# A nanobody interface with a DUF2283 domain

The starting design is a nanobody that meets the DUF2283 domain-containing protein of *Faecalibaculum rodentium* with all three CDRs and part of its framework.

Target: MLSIKNPKIDYDSTYDVLYVRLNDSTNVYGDEEPDNLVFFRDLDTDEFVGITIMDYLHMLKTGDSRLSSVPANIDLSAINKSLNLRA

Starting design: EVQLVESGGGLVQPGGSLRLSCAASGRTFSLFAMGWFRQAPGQEREFVALIRIRSGRTDYSDSAKGRFTISRDNAKNTVYLQMNSLKPEDTGVYFCAARDLSAPPKDYWGQGTQVTVSS

Predicted complex (target, then binder):
Amino acid sequence: MLSIKNPKIDYDSTYDVLYVRLNDSTNVYGDEEPDNLVFFRDLDTDEFVGITIMDYLHMLKTGDSRLSSVPANIDLSAINKSLNLRA
Amino acid sequence: EVQLVESGGGLVQPGGSLRLSCAASGRTFSLFAMGWFRQAPGQEREFVALIRIRSGRTDYSDSAKGRFTISRDNAKNTVYLQMNSLKPEDTGVYFCAARDLSAPPKDYWGQGTQVTVSS
């Protein structure tokens, strides 16, 4: 049973990818819908464990509607502030 | 498992051109980006150019803009770096790189190809 306390957040500026992980599990599968948003779930339990967002800063700056698909429990405004990212 | 194999490096005079190739093989369907990095002796590996597989969007380092062009052959999982107006400071080992969609993401690197720009 995995415990979620502090999500791990990483932004790679070279690839423009935001990684959000709710736990350290590698026993996961990914489902990309919409394009550029990969939702990861535990292979055994199907619980949501994280999201990878490709072209993240680009989508922020252009107001891309796909960002509205990010689950509400992931606070993008807080993440942007902590990483000093601006739309 | 993804393997990346670079080719096209060599010795060229300042002002000359080279075209680098990188062929990807193996489980390439999960790659979302491919690109080029370079490393001169005693320096950290630095970004040169990147192409996003699905969209075709490209990015360049400041030193590459206007002189280098990255492109991709979708049918062959091959990317190219056309390098024009080469300068001695472009000398180094050029590495093909790719990143996949796994969690955590996996980076793949080629063995590198030497580019030497000197008279």
């Amino acid at each position: 049973m995995l415990s979620i306390k502090n999500p791990k957040i990483d932004y790679d500026s070279t690839y423009d990818v935001l990684y959000v992980r709710l736990n350290d599990s590698t026993n996961v599968y990914g489902d990309e819908e919409p394009d550029n948003l990969v939702f990861f779930r535990d292979l055994d339990t199907d619980e949501f464990v994280g999201i990878t967002i490709m072209d993240y800063l680009h989508m922020l700056k252009t107001g891309d509607s796909r960002l509205s698909s990010v689950p509400a429990n992931i606070d993008l405004s807080a993440i942007n502030k902590s990483l000093n990212l601006r739309a | 498992e993804v393997q990346l194999v670079e080719s096209g490096g060599g010795l060229v005079q300042p002002g000359g051109s080279l075209r680098l190739s990188c062929a990807a093989s193996g489980r390439t369907f999960s790659l979302f980006a491919m690109g080029w990095f370079r490393q001169a002796p005693g320096q950290e590996r630095e970004f040169v150019a990147l192409i996003r597989i699905r969209s075709g969007r490209t990015d360049y380092s400041d030193s590459a803009k206007g002189r280098f062009t990255i492109s991709r052959d979708n049918a062959k999982n091959t990317v190219y770096l056309q390098m024009n107006s080469l300068k001695p400071e472009d000398t180094g080992v050029y590495f093909c790189a790719a990143r996949d969609l796994s969690a955590p993401p996996k980076d793949y690197w080629g063995q590198g190809t030497q580019v030497t720009v000197s008279s």

Numbering is sequential along each chain, not an antibody scheme. Structures and outcomes alike are predictions from computed interfaces, not measurements.

The binder's Phe32, Ala33, Leu50 and Arg99 surround target Tyr15, while framework Phe37 and Phe47 rest on target Thr14. CDR2 arginines pair with target Glu32 and Asp55, and CDR3 reaches target Asp12, Tyr19, Phe40 and Met54. Each candidate is made from, and compared with, the best design so far, called the incumbent.

## Leu50 and the binder's arginines

The first candidate has valine in place of Leu50, which packs against target Tyr15, and isoleucine in place of Arg52, which hydrogen-bonds to that tyrosine's backbone and pairs with target Asp55. The edits shift predicted binding very unfavorably. No reliable pose emerges; isoleucine cannot make arginine's polar contacts, but either edit could be responsible.

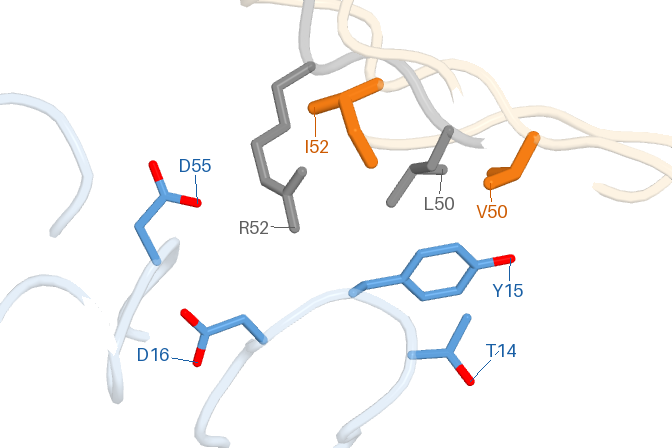
Isoleucine in place of Arg52 and valine in place of Leu50 near target Tyr15 and Asp55, with old side chains gray, new ones orange and target residues blue. These views use one predicted model apiece and draw its polar contacts as dashes; some don't hold up in repeat predictions, and the text doesn't count them.

Next, glycine in place of Leu50 accompanies glutamine in place of Pro104, a CDR3 residue without steady target contact. Following these edits, the nanobody is predicted to bind far more weakly. Its placement becomes uncertain, perhaps because glycine leaves a gap beside target Tyr15 or because the loop loosens without proline.

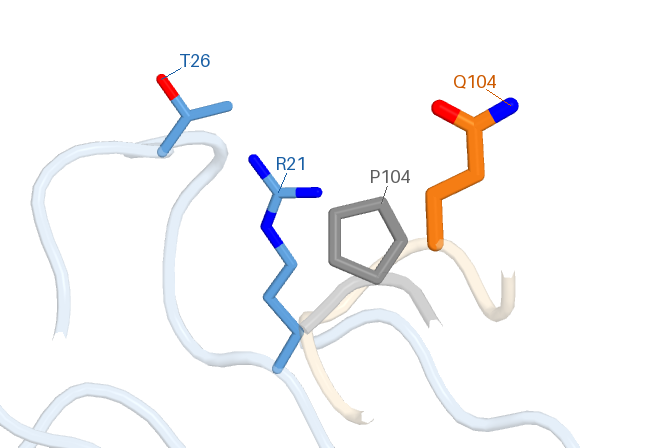
Glutamine in place of Pro104, with target Arg21 and Thr26.

Another candidate combines phenylalanine in place of Leu50 with glutamate in place of Arg54, the salt-bridge partner of target Glu32. The computed verdict is far worse. No convincing complex forms, and both crowding by the ring and repulsion between glutamates are plausible causes.

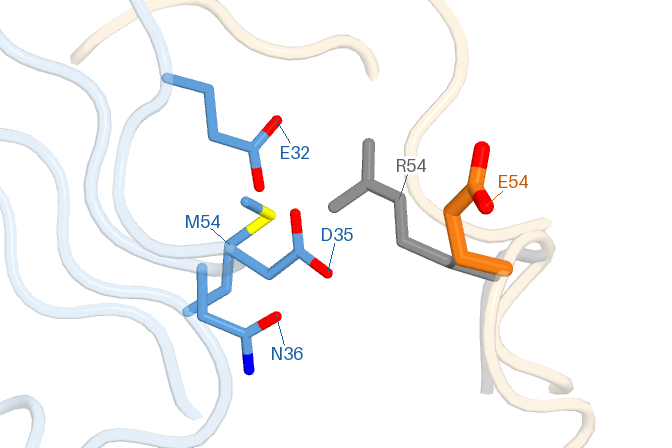
Glutamate in place of Arg54, laid onto the incumbent's pose near target Glu32 and Asp35.

Aspartate in place of Leu50 comes with leucine in place of Arg99, which pairs with target Asp12, packs on target Tyr15 and hydrogen-bonds to target Tyr19. The modelled complex is likely much looser than the incumbent's. Its geometry is unresolved, but the edits could both bury a charge and strand target Asp12.

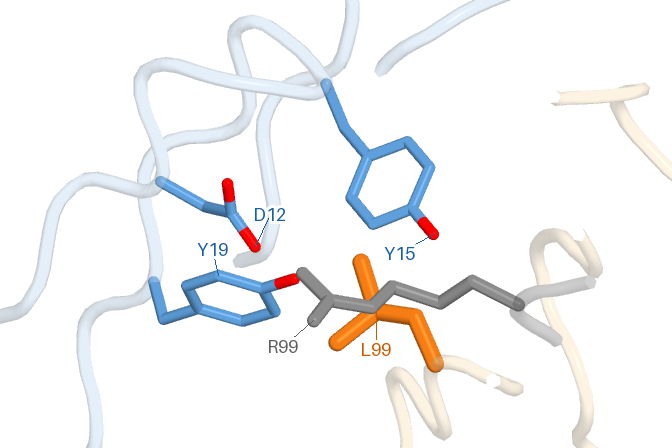
Leucine in place of Arg99, with target Asp12, Tyr15 and Tyr19.

Phenylalanine in place of Arg52 and aspartate in place of Arg99 alter the partners of target Asp55 and Asp12 together. With both applied, binding is expected to fall steeply. No pose is dependable, possibly because the acidic surface loses two countercharges and faces another acid.

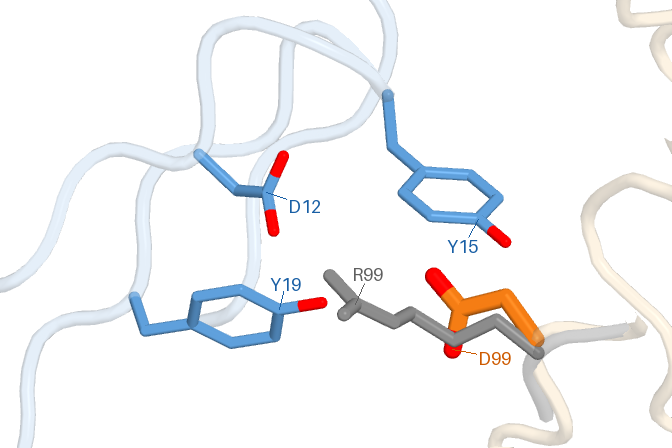
Aspartate in place of Arg99, laid onto the incumbent's pose near target Asp12, Tyr15 and Tyr19.

## Along CDR2 and CDR3

Tyrosine in place of Pro105 changes a CDR3 residue that lies against target Tyr19. The edit shifts predicted binding unfavorably. The candidate has no trustworthy pose, suggesting that this loop, as it stands, does not readily seat the larger ring.

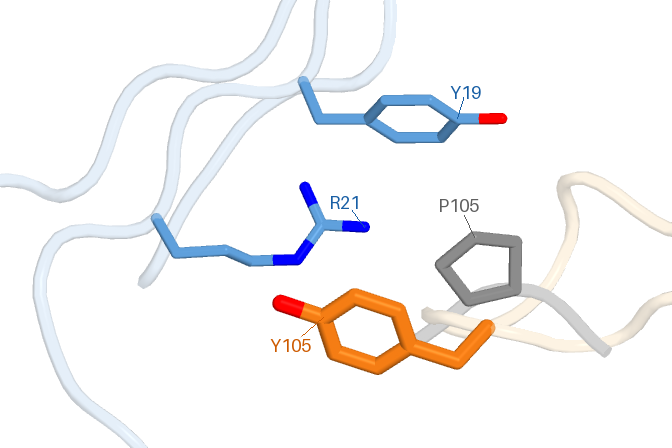
Tyrosine in place of Pro105, laid onto the incumbent's pose near target Tyr19 and Arg21.

Isoleucine in place of Arg54, the partner of target Glu32, is joined by tyrosine in place of Ala98, which grazes target Tyr15. Afterward, the nanobody is predicted to bind much more weakly. The docking is indeterminate; the missing charge, the added bulk or both may be at fault.

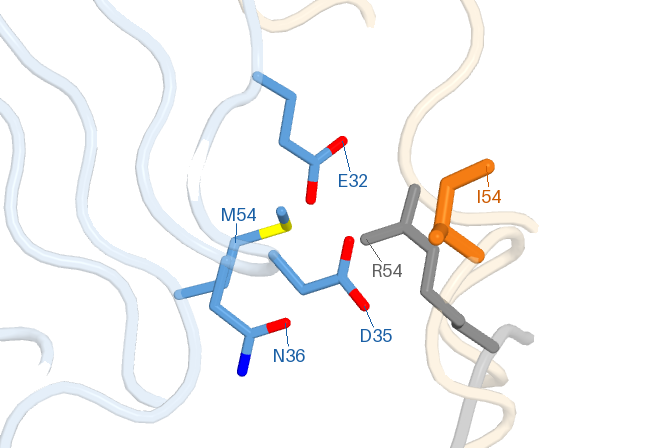
Isoleucine in place of Arg54, with target Glu32, Asp35 and Asn36.

Leucine in place of Ile53 alters a CDR2 residue with no lasting target contact. The prediction is essentially no difference, and the incumbent stays. Leucine also remains clear of the target, which probably explains the tolerance.

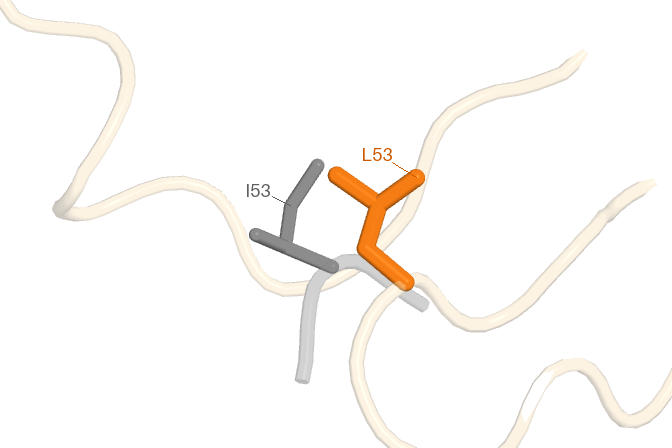
Leucine in place of Ile53, with no target residue close enough to draw.

Lysine in place of Ala33, which touches target Tyr15, is paired with valine in place of Leu101, which packs on target Met54. The computed complex is likely far looser. No clear pose results; lysine may not fit alanine's space, though valine's share is unknown.

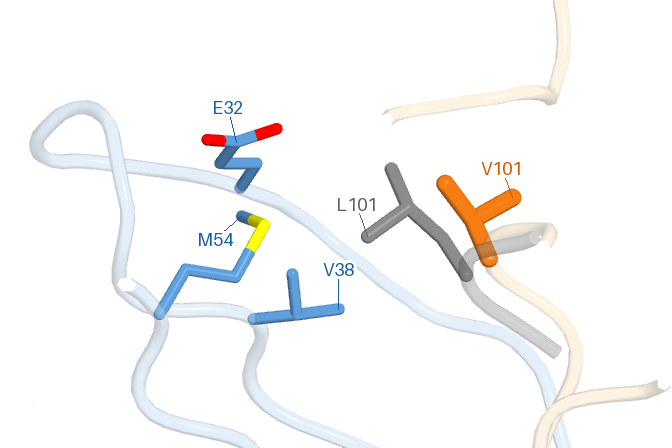
Valine in place of Leu101, laid onto the incumbent's pose near target Val38 and Met54.

## CDR3 and the target's strands

Proline in place of Leu101 is combined with tyrosine in place of Pro105, changing the residues that meet target Met54 and Tyr19, respectively. With this pair, binding is predicted to rise greatly, and the candidate becomes the incumbent.

Pro101 keeps the contact with target Met54. Tyr105 hydrogen-bonds to target Asp10, packs against target Asp10, Asp12 and Tyr19, and makes a backbone hydrogen bond to that tyrosine. The binder's Phe32, Phe37 and Arg54 gain packing on target Asp55, Tyr15 and Asp35, respectively, while Ala103 leaves target Phe40. Since Tyr105 alone fares worse, Pro101 may shape the loop so that the ring can settle. Pro101 alone is untested.

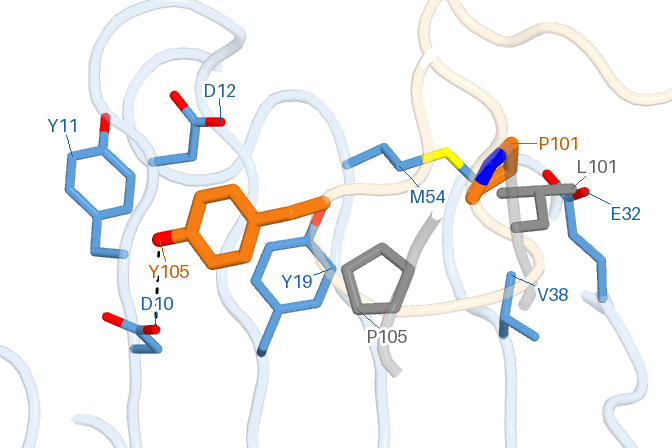
Tyrosine in place of Pro105 and proline in place of Leu101, with target Asp10, Asp12, Tyr19 and Met54.

Threonine in place of Ala103 enlarges a residue that now only brushes target Tyr19. The edit moves predicted binding in a strongly unfavorable direction. Threonine reaches target Val28 and Phe40, but the binder's Phe37, Pro104 and Tyr105 lose packing on target Tyr15, Tyr19 and Asp10, respectively. The branched side chain seems to displace the loop.

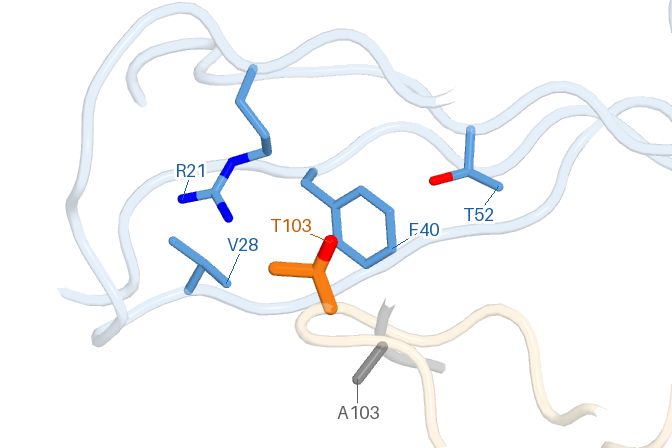
Threonine in place of Ala103, with target Val28 and Phe40.

Asparagine in place of Arg99, which spans target Asp12, Tyr15 and Tyr19, comes with methionine in place of Pro104, now resting on target Tyr19. Following these edits, modelled binding is far weaker. Asn99 retains only target Tyr15, and Met104 meets target Arg21 instead. Target Asp12 loses its salt bridge and its packing with Tyr105, and lies near the binder's like-charged Asp107. Uncompensated charge is a plausible cause, although the edits cannot be separated.

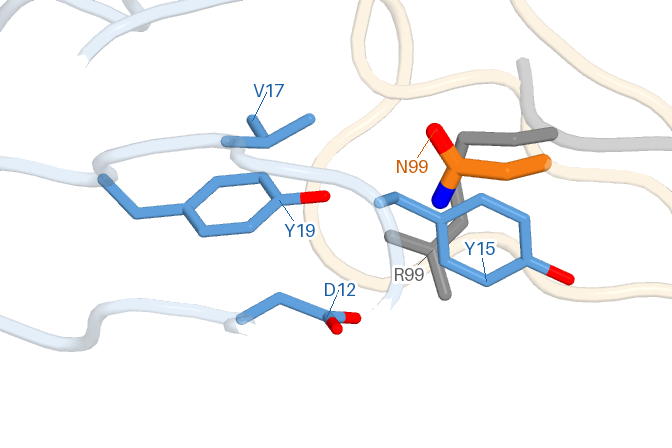
Asparagine in place of Arg99, with target Asp12, Tyr15 and Tyr19.

## Around target Tyr15 and Tyr19

Tryptophan in place of Leu50 enlarges a side chain packed against target Tyr15. The predicted verdict is much worse, with no credible pose. This isolated edit suggests a snug site suited to leucine, consistent with the smaller, aromatic and charged replacements tried in pairs.

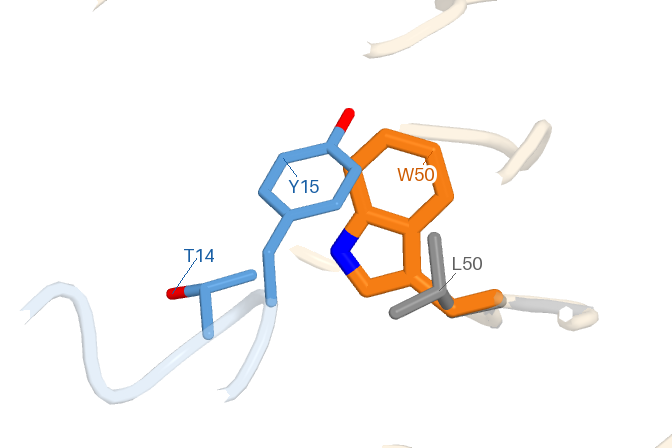
Tryptophan in place of Leu50, laid onto the incumbent's pose near target Thr14 and Tyr15.

Phenylalanine in place of Tyr105 removes the hydroxyl from the residue bonded to target Asp10 and Tyr19. The modelled complex is likely far looser than the incumbent's. The ring still packs on both, but the hydrogen bonds and the contact with target Asp12 disappear. The hydroxyl probably fixes the ring, and with it the backbone.

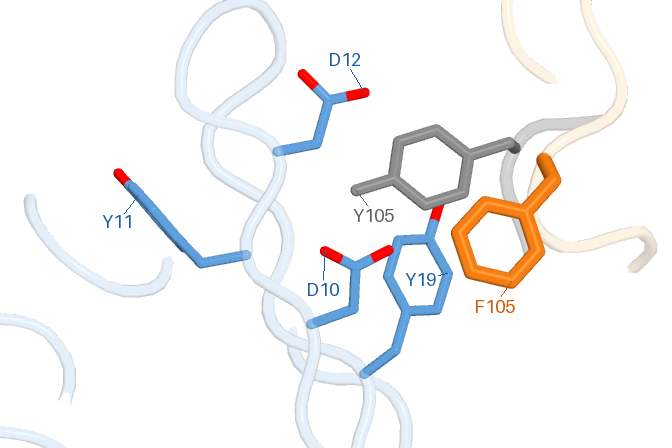
Phenylalanine in place of Tyr105, with target Asp10, Asp12 and Tyr19.

Tyrosine in place of Phe32 adds a hydroxyl to the CDR1 ring touching target Tyr15, Val17, Met54 and Asp55. With this edit, binding is expected to go up, and the candidate takes over as incumbent. Tyr32 hydrogen-bonds to the backbones of target Tyr15 and Asp55 while keeping its other packing, and Leu50 gains contact with target Thr14. The hydroxyl apparently satisfies backbone groups that phenylalanine could not.

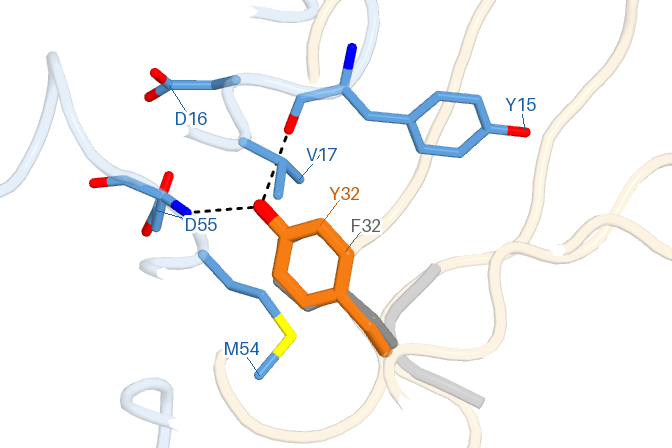
Tyrosine in place of Phe32, with target Tyr15, Val17, Met54 and Asp55.

Proline in place of Ser102 constrains a CDR3 position that skims target Phe40. The edit shifts computed binding very unfavorably. Pro102 makes only glancing contacts, although Pro101 gains target Val17 and Tyr19, and Ala103 regains target Phe40. Meanwhile, Arg99 loses its hydrogen bond to target Tyr19, and Phe37 and Leu50 lose packing on target Tyr15 and Thr14, respectively. Consecutive prolines may pull the interface out of register.

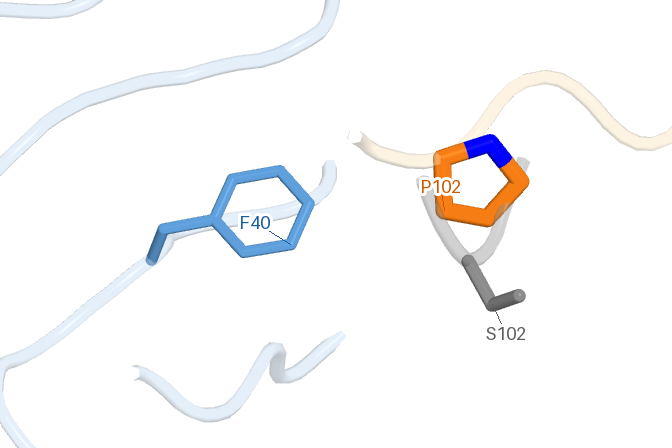
Proline in place of Ser102, with target Phe40.

## What the target asks of a binder

The best design carries Tyr32, Pro101 and Tyr105. Its modelled interface is confident, and its predicted binding is far better than the starting design's.

Final design: EVQLVESGGGLVQPGGSLRLSCAASGRTFSLYAMGWFRQAPGQEREFVALIRIRSGRTDYSDSAKGRFTISRDNAKNTVYLQMNSLKPEDTGVYFCAARDPSAPYKDYWGQGTQVTVSS

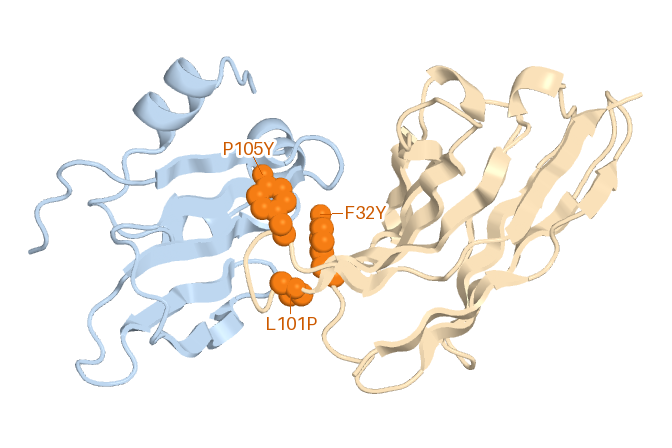
The final complex, with the target pale blue, the binder pale orange and side chains that differ from the start as orange spheres.

The predictions favor a close fit around target Thr14 and Tyr15, supplied by the binder's small Ala33, aliphatic Leu50 and aromatic Phe37 and Phe47. They favor tyrosines where a ring can both pack and hydrogen-bond: Tyr32 against the target backbone, and Tyr105 at target Asp10, accompanied by Pro101 on target Met54.

The target's acids appear to want arginines: Arg99 for target Asp12, Arg52 and Arg57 for target Asp55, and Arg54 for target Glu32 and Asp35. This evidence is less direct, since Arg57 is never edited and the others change only alongside another edit.

The predictions argue against removing those charges, enlarging Leu50, dropping the hydroxyl of Tyr105, or putting proline at binder position 102 or threonine at 103. In CDR3 especially, new contacts do not appear to repay the disturbance of existing ones.